# Minibinder variants against a Bradyrhizobium transcriptional regulatory protein

The target was a transcriptional regulatory protein from Bradyrhizobium.

Target sequence: MENLTSACDGDCDCSPDPALLADFKRAIHALGGKWKLEILFALMNGAVRFGALRRSIGGITQHMLTTQLRELEQDGLVSRTVFAEKPLRVEYELTDAAYGLLPAFKEILSWSRLYGAARLVASHQA

Starting binder sequence: SSYTTELAAVLAIIIIAQAESPEEARRIFRLYSRAVRRLASEEERGLARELIGLMREVYRAVEKALQ

Backbone model:
């Protein structure tokens, strides 16, 4: 049973948990990585085969897609399933963690619409 | 669903914002606006139009910043 979230007991160091910070940084890295958001977009409607995924993301090489999917899998945002078929079929899909992350993007963009430079730029350049 | 359509547009906006050339920004905008339109149901046509409008504003801003 976990008691990690028992509040500070008065004498504790209330510094952020390093493991939590590392996990958060990993999530933010996925947001800023080349191709990673394109991959997440392509997986939003369910599992997709490797070949179809590559074709839907114009300009990505097989090596790059393989590398990015491996990183996303390691970060817990994508899962991979191998079907024993001829030829071999591999499918990728978003995990619950990835779906849980996507609403955070929506909130950031809502904030940006209200206060952000894109809205100000559009109004000054119209 | 409208949730899925909104999320697709949100991802598309971020992808557009990462473009490294005006040509890339235009290509990404065209590709992803088509995808958002396909994702939206008939009941979501107005929502899709609004979201693509926002994507276009971002694309134009990015395109100009990169010129």
């Amino acid at each position: 049973m976990e008691n990690l979230t028992s509040a500070c007991d008065g004498d504790c160091d209330c510094s952020p948990d390093p493991a939590l910070l590392a996990d958060f940084k990993r999530a933010i890295h996925a947001l800023g990585g080349k191709w990673k958001l394109e991959i997440l977009f392509a997986l939003m409607n369910g599992a997709v085969r490797f070949g179809a995924l590559r074709r839907s993301i114009g300009g990505i090489t097989q090596h790059m897609l393989t590398t990015q999917l491996r990183e996303l899998e390691q970060d817990g945002l994508v899962s991979r399933t191998v079907f024993a078929e001829k030829p071999l079929r591999v499918e990728y899909e978003l995990t619950d963690a990835a779906y849980g992350l996507l609403p955070a993007f929506k909130e950031i963009l809502s904030w940006s619409r209200l206060y952000g430079a894109a809205r100000l730029v559009a109004s000054h350049q119209a | 669903s409208s949730y899925t359509t909104e999320l697709a547009a949100v991802l598309a906006i971020i992808i557009i914002a990462q473009a490294e050339s005006p040509e890339e920004a235009r290509r990404i905008f065209r590709l992803y606006s088509r995808a958002v339109r396909r994702l939206a149901s008939e009941e979501e046509r107005g929502l899709a139009r609004e979201l693509i409008g926002l994507m276009r504003e971002v694309y134009r801003a990015v395109e100009k910043a990169l010129q």

Every structure and outcome here was computed, and none was confirmed by experiment.

## The nonpolar face of helix 1

The first trial applied I15L+K64R to the starting binder, the initial template. I15, in helix 1, lay against target L37 and E38, while K64, in helix 3, met target Q125. The predicted interface was worse than the template's. The variant could not be placed reliably; leucine's different branching may have fitted poorly, but neither substitution was tested alone.

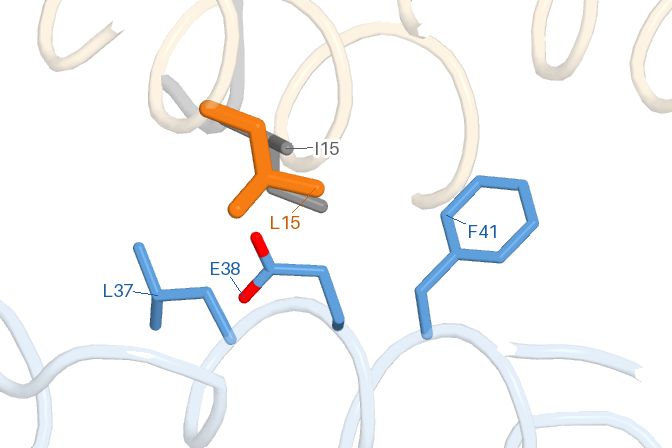
I15L overlaid on the template's pose, with the old side chain gray, the new one orange and target L37, E38 and F41 blue. Dashes in these pictures mark polar contacts in a single prediction; the text goes by what most predictions agree on, which may be fewer bonds.

I13L altered a helix 1 residue that rested on target L109. Predicted affinity was compromised, and the binder's position became uncertain. Since the two side chains are equal in size and similarly nonpolar, shape probably mattered.

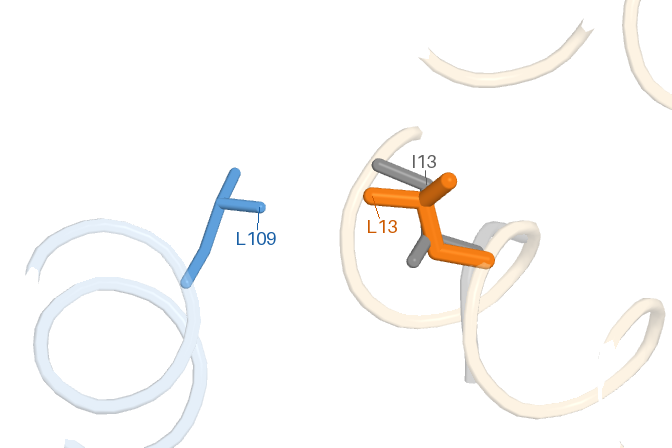
I13L beside target L109.

I14M+I15W replaced adjacent isoleucines, the first touching target L37 and F105, the second L37 and E38. In modelled binding, the advantage went to the template. No dependable complex emerged. A flexible methionine, a bulky indole or both may have disturbed the fit around target L37.

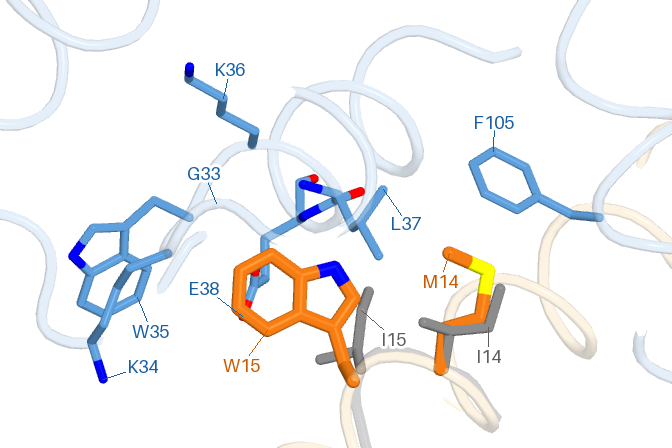
I14M+I15W overlaid on the template's pose, near target K34, L37, E38 and F105.

V10M lengthened a helix 1 side chain nestled among target F105, K106 and L109. It registered as a large predicted regression from the template. With no trustworthy arrangement to inspect, the cause stayed unclear, although this template may have accommodated the longer chain poorly.

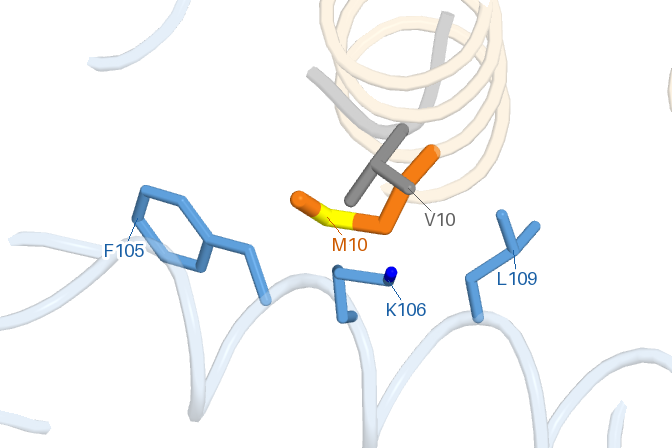
V10M among target F105, K106 and L109.

A8Y put an aromatic ring where a helix 1 methyl group had met target F41. The computed interface was far worse than the template's, and its geometry was unresolved. Alanine probably allowed a close approach that left no room for tyrosine.

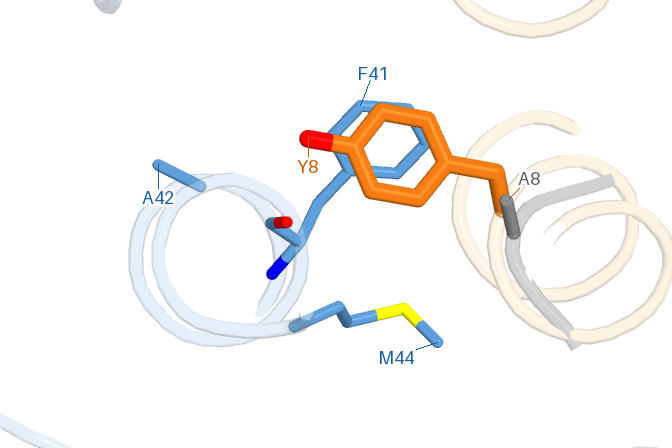
A8Y overlaid on the template's pose, near target F41, A42 and M44.

L11V+R27Y shortened the central residue of this face, which touched target L40, F41, M44, L102 and F105, and replaced a helix 2 arginine that had no lasting target partner. Predicted affinity was severely compromised. The binder found no clear seat. Valine's shorter reach was a plausible cause, though a contribution from R27Y could not be excluded.

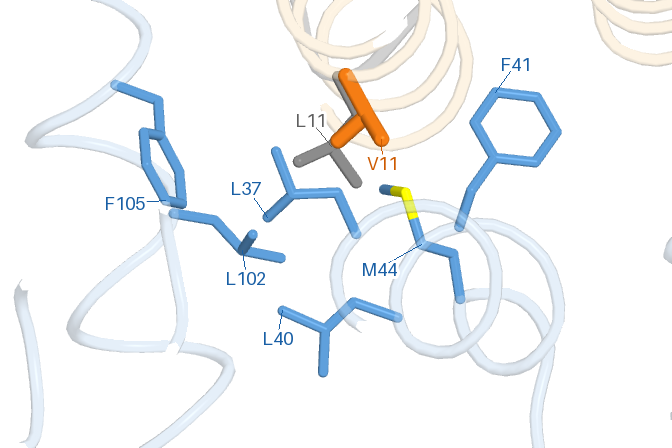
L11V overlaid on the template's pose, among target L40, F41, M44, L102 and F105.

L11W placed a much larger side chain in that same nonpolar patch. The template held the advantage in predicted binding. The new contacts could not be established, but the result suggested that hydrophobicity alone was insufficient and that the site suited leucine's dimensions.

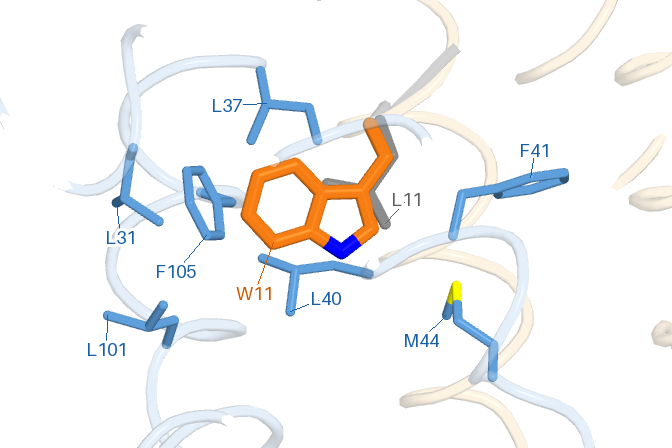
L11W among target L37, L40, F41, M44 and F105.

V10F introduced a ring in place of the valine beside target F105, K106 and L109. The prediction was a regression from the template, without a well-defined complex. The rigid ring may have been awkward to fit, yet it cost less than the smaller methionine, so bulk alone did not explain this position.

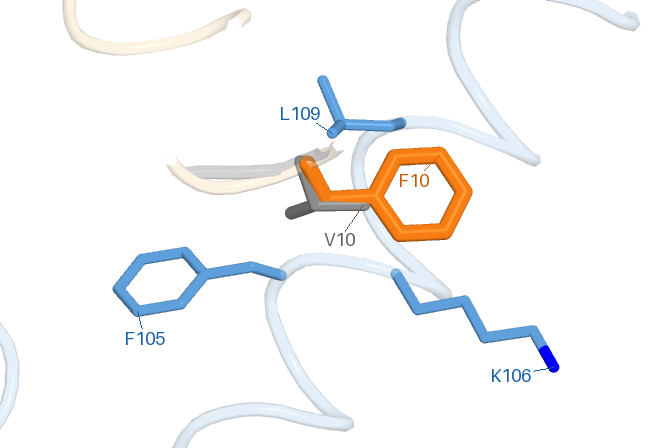
V10F beside target F105, K106 and L109.

## The flanking contacts of helix 2

L39G removed a helix 2 side chain that only grazed target N45. The modelled interface was worse than the template's, and the binder's placement was doubtful. So faint a contact hardly explained the loss; glycine may instead have loosened the helix or the binder's own packing.

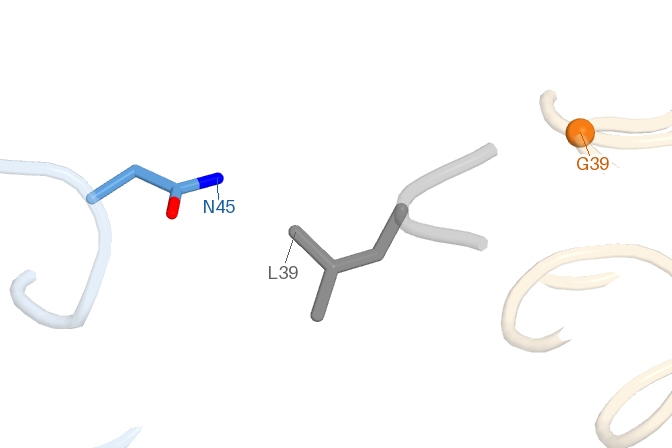
L39G overlaid on the template's pose, near target N45.

E24L exchanged a helix 2 glutamate, salt-bridged to target K34, for a nonpolar residue. Expected affinity was badly compromised. No reliable binding mode was found, but leucine cannot pair with a lysine's charge, and the bridge may have helped orient the binder.

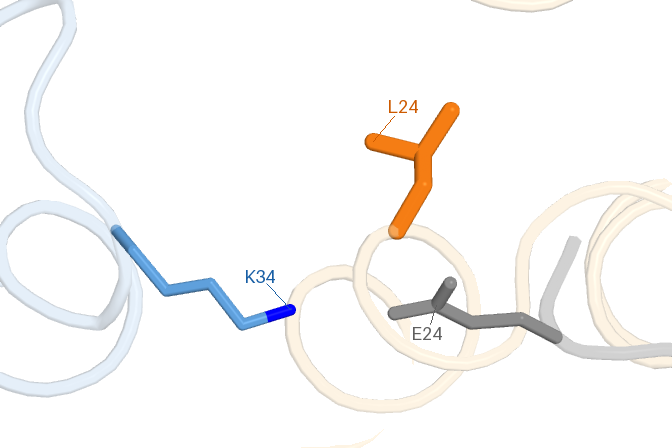
E24L overlaid on the template's pose, near target K34.

## The surface around target L37 and F41

I15N made the binder's contact with target L37 and E38 polar. The comparison of predicted binding strongly favored the template. Although the variant's contacts remained uncertain, an amide would probably cover target L37 poorly and be costly to strip of water. All three variants lacking I15 had fallen behind, this one without a second substitution.

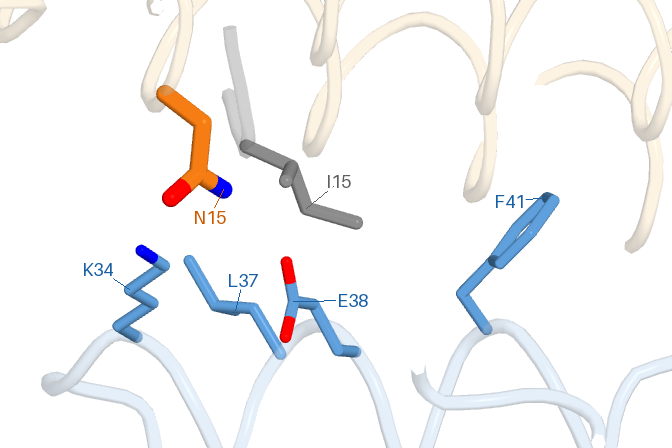
I15N near target K34, L37, E38 and F41.

L11D put a charge where leucine had nestled among target L40, F41, M44, L102 and F105. This was a steep computed regression, and it yielded no credible docking arrangement. Burying a carboxylate without a partner is expensive, and together the replacements at position 11 suggested a need for both leucine's shape and its nonpolar character.

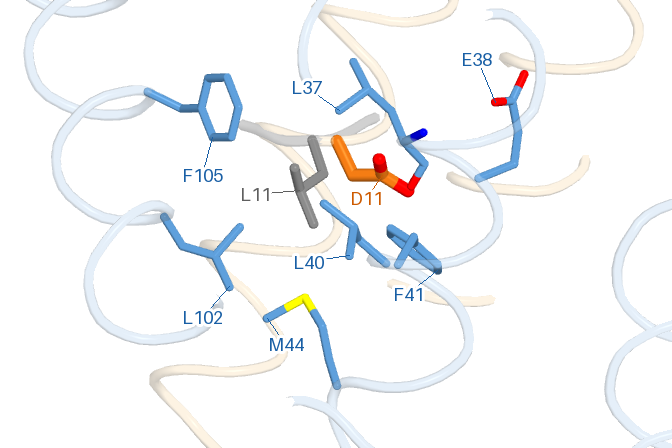
L11D overlaid on the template's pose, among target L40, F41, M44, L102 and F105.

A35G removed a helix 2 methyl group that pressed against target F41. The predicted interface was far better than the template's, and the variant became the new template. G35 only brushed F41, but binder V36 now met that ring, and binder T4 and A8 gained contact with target M44. The methyl had perhaps held the surfaces apart, so that losing it let both helices settle closer, outweighing glycine's usual cost in a helix.

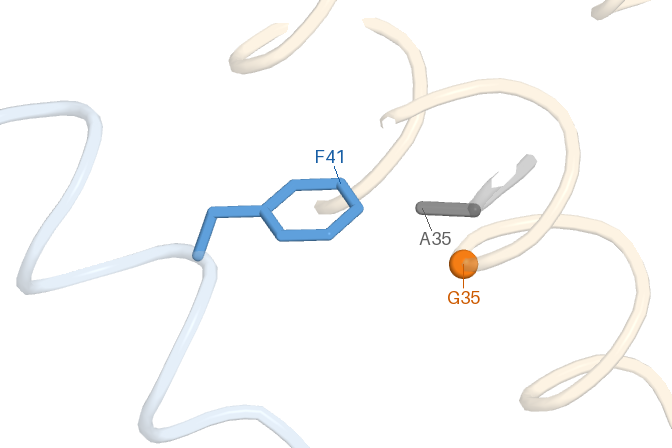
A35G beside target F41.

I14V+K64R trimmed the isoleucine touching target L37 and F105 and replaced a lysine that, in this template, lay against target H124. Modelled affinity was compromised. V14 kept both partners, whereas R64 had no persistent one. Thinner packing by valine or the lost helix 3 contact could have been responsible, and the trial did not separate them.

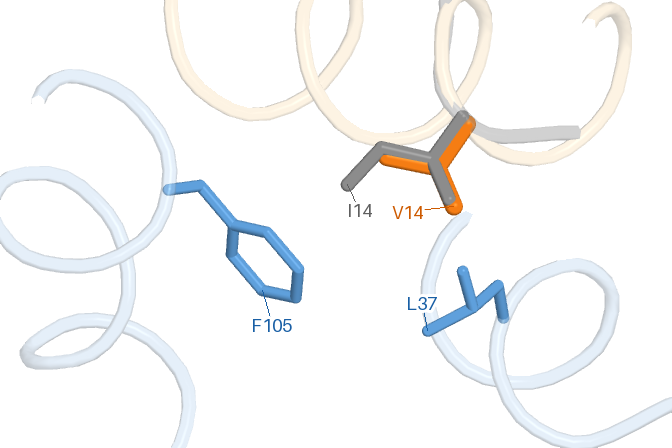
I14V beside target L37 and F105.

I28K placed a positive charge at a helix 2 position that had made no consistent target contact. In predicted binding, the advantage went to the variant, and I28K joined A35G in the template. K28 formed a salt bridge with target E38. Lysine's long, flexible chain probably let it reach a charge bordering the nonpolar patch, which isoleucine could not exploit.

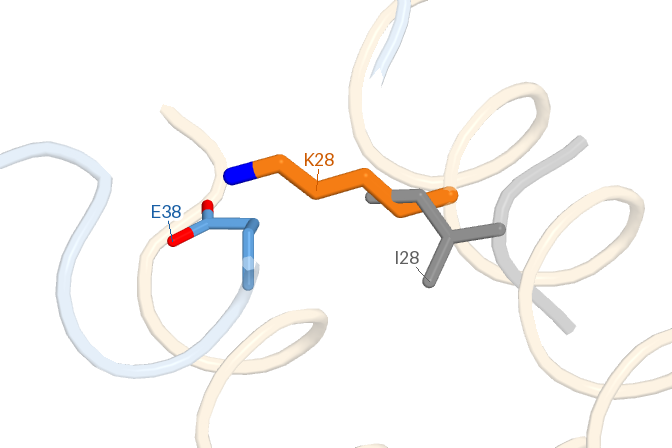
I28K beside target E38.

Y32L+L54F changed a helix 2 tyrosine lying on target F41 and a helix 3 leucine in light contact with target L109 and R113. The result was a large predicted regression from the template. L32 still touched F41, and binder A12 gained contact with it, but F54 did not engage the target steadily. Leucine may have been a poor substitute for aromatic packing, or phenylalanine may have disturbed helix 3.

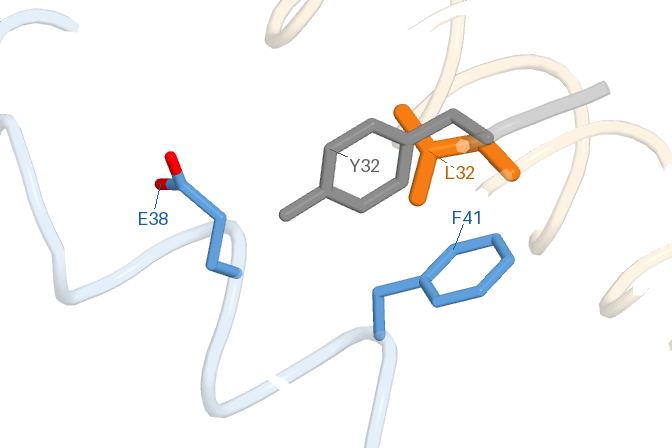
Y32L near target E38 and F41.

## Helix 1 on either side of L11

V10M was tried again, now on the template carrying I28K+A35G, where valine touched target F105 and L109. The computed interface was about equal to the template's, and the substitution was not kept. M10 met the same two residues. The contrast with its earlier heavy loss suggested that a better-seated binder could tolerate the longer chain without profiting from it.

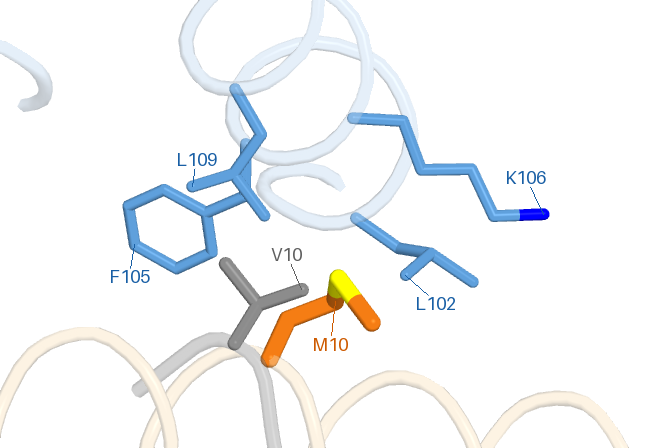
V10M among target L102, F105, K106 and L109.

A12E introduced a longer, charged side chain where alanine had skimmed target F41. Predicted affinity was severely compromised, and the binder could no longer be positioned with confidence. Glutamate probably crowded the ring or lost water without gaining a partner; it might also have been repelled by target E38.

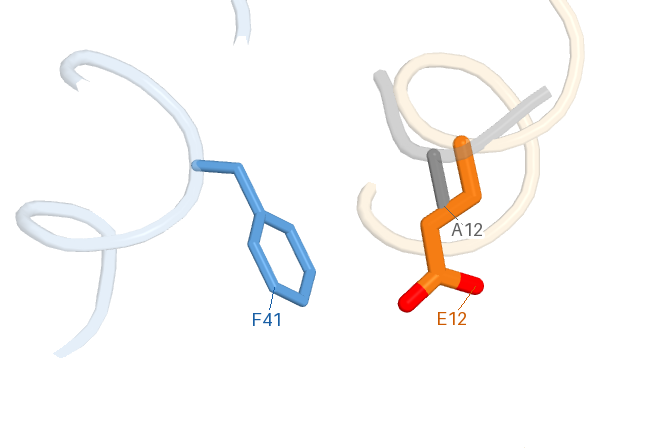
A12E beside target F41.

T4S+V10M removed a methyl from the threonine resting on target M44 and lengthened the valine against target F105 and L109. Modelled binding favored the variant over the template, and both substitutions were kept. S4 lightly touched target M44 and Y99, M10 reached target K106 as well as F105 and L109, and binder A12 settled against target F41. Because V10M alone had tied on this template, the gain seemed to require T4S, either by itself or together with methionine, perhaps through a small shift of helix 1.

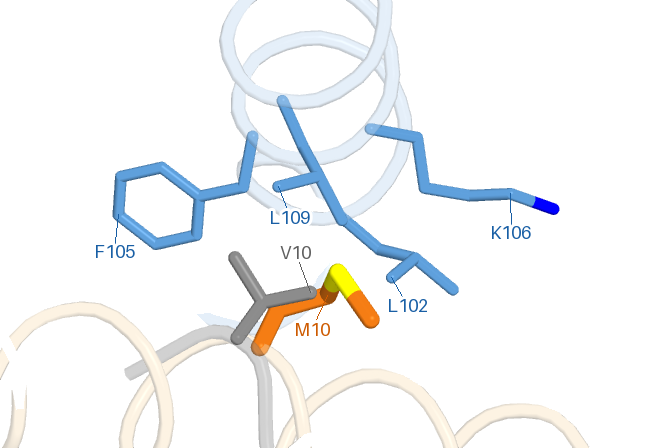
V10M, made together with T4S, among target L102, F105, K106 and L109.

## The interface as a whole

The best design carried T4S+V10M+I28K+A35G. Its predicted binding ranked far above that of the start, and its interface was modelled with confidence.

Final binder sequence: SSYSTELAAMLAIIIIAQAESPEEARRKFRLYSRGVRRLASEEERGLARELIGLMREVYRAVEKALQ

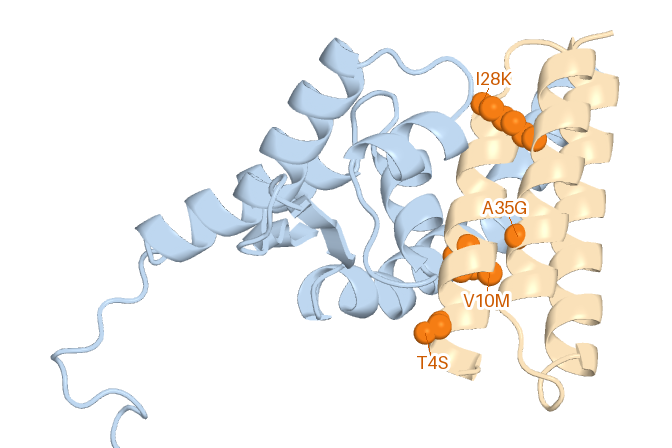
The final complex, with the target pale blue, the binder pale orange and the side chains that differ from the start as orange spheres.

The predictions favored a binder whose first helix laid closely fitted nonpolar side chains across the target's helices. Leucine at position 11 was central, touching target L37, L40, F41, M44 and F105 in the final model. Isoleucines at 13, 14 and 15 covered target L109, F105 and L37, while position 10 accepted valine or, in the later templates, methionine. Binder Y3 and L7, neither of them varied, extended this surface to target Y99 and L102, with Y3 hydrogen-bonded to the backbone of Y99.

Around target F41 and M44, the predictions favored small binder residues: alanine at 8 and 12, glycine at 35 and, alongside M10, serine at 4. The larger binder residues Y32, V36 and L39 completed the packing from helix 2. At the rim, complementary charges were preferred, with glutamate at 24 and lysine at 28. Their bridges to target K34 and E38 appeared in earlier models, however, and those in the final one joined binder E6 to target K106 and binder E57 to target R113.

The changes to avoid, by these predictions, were polar residues at 11 or 15, a resized side chain at 11, added bulk or charge beside target F41, and the loss of binder E24 or L39. Even an exchange of isoleucine for leucine could be costly, and the effect of a substitution could depend on the template that received it.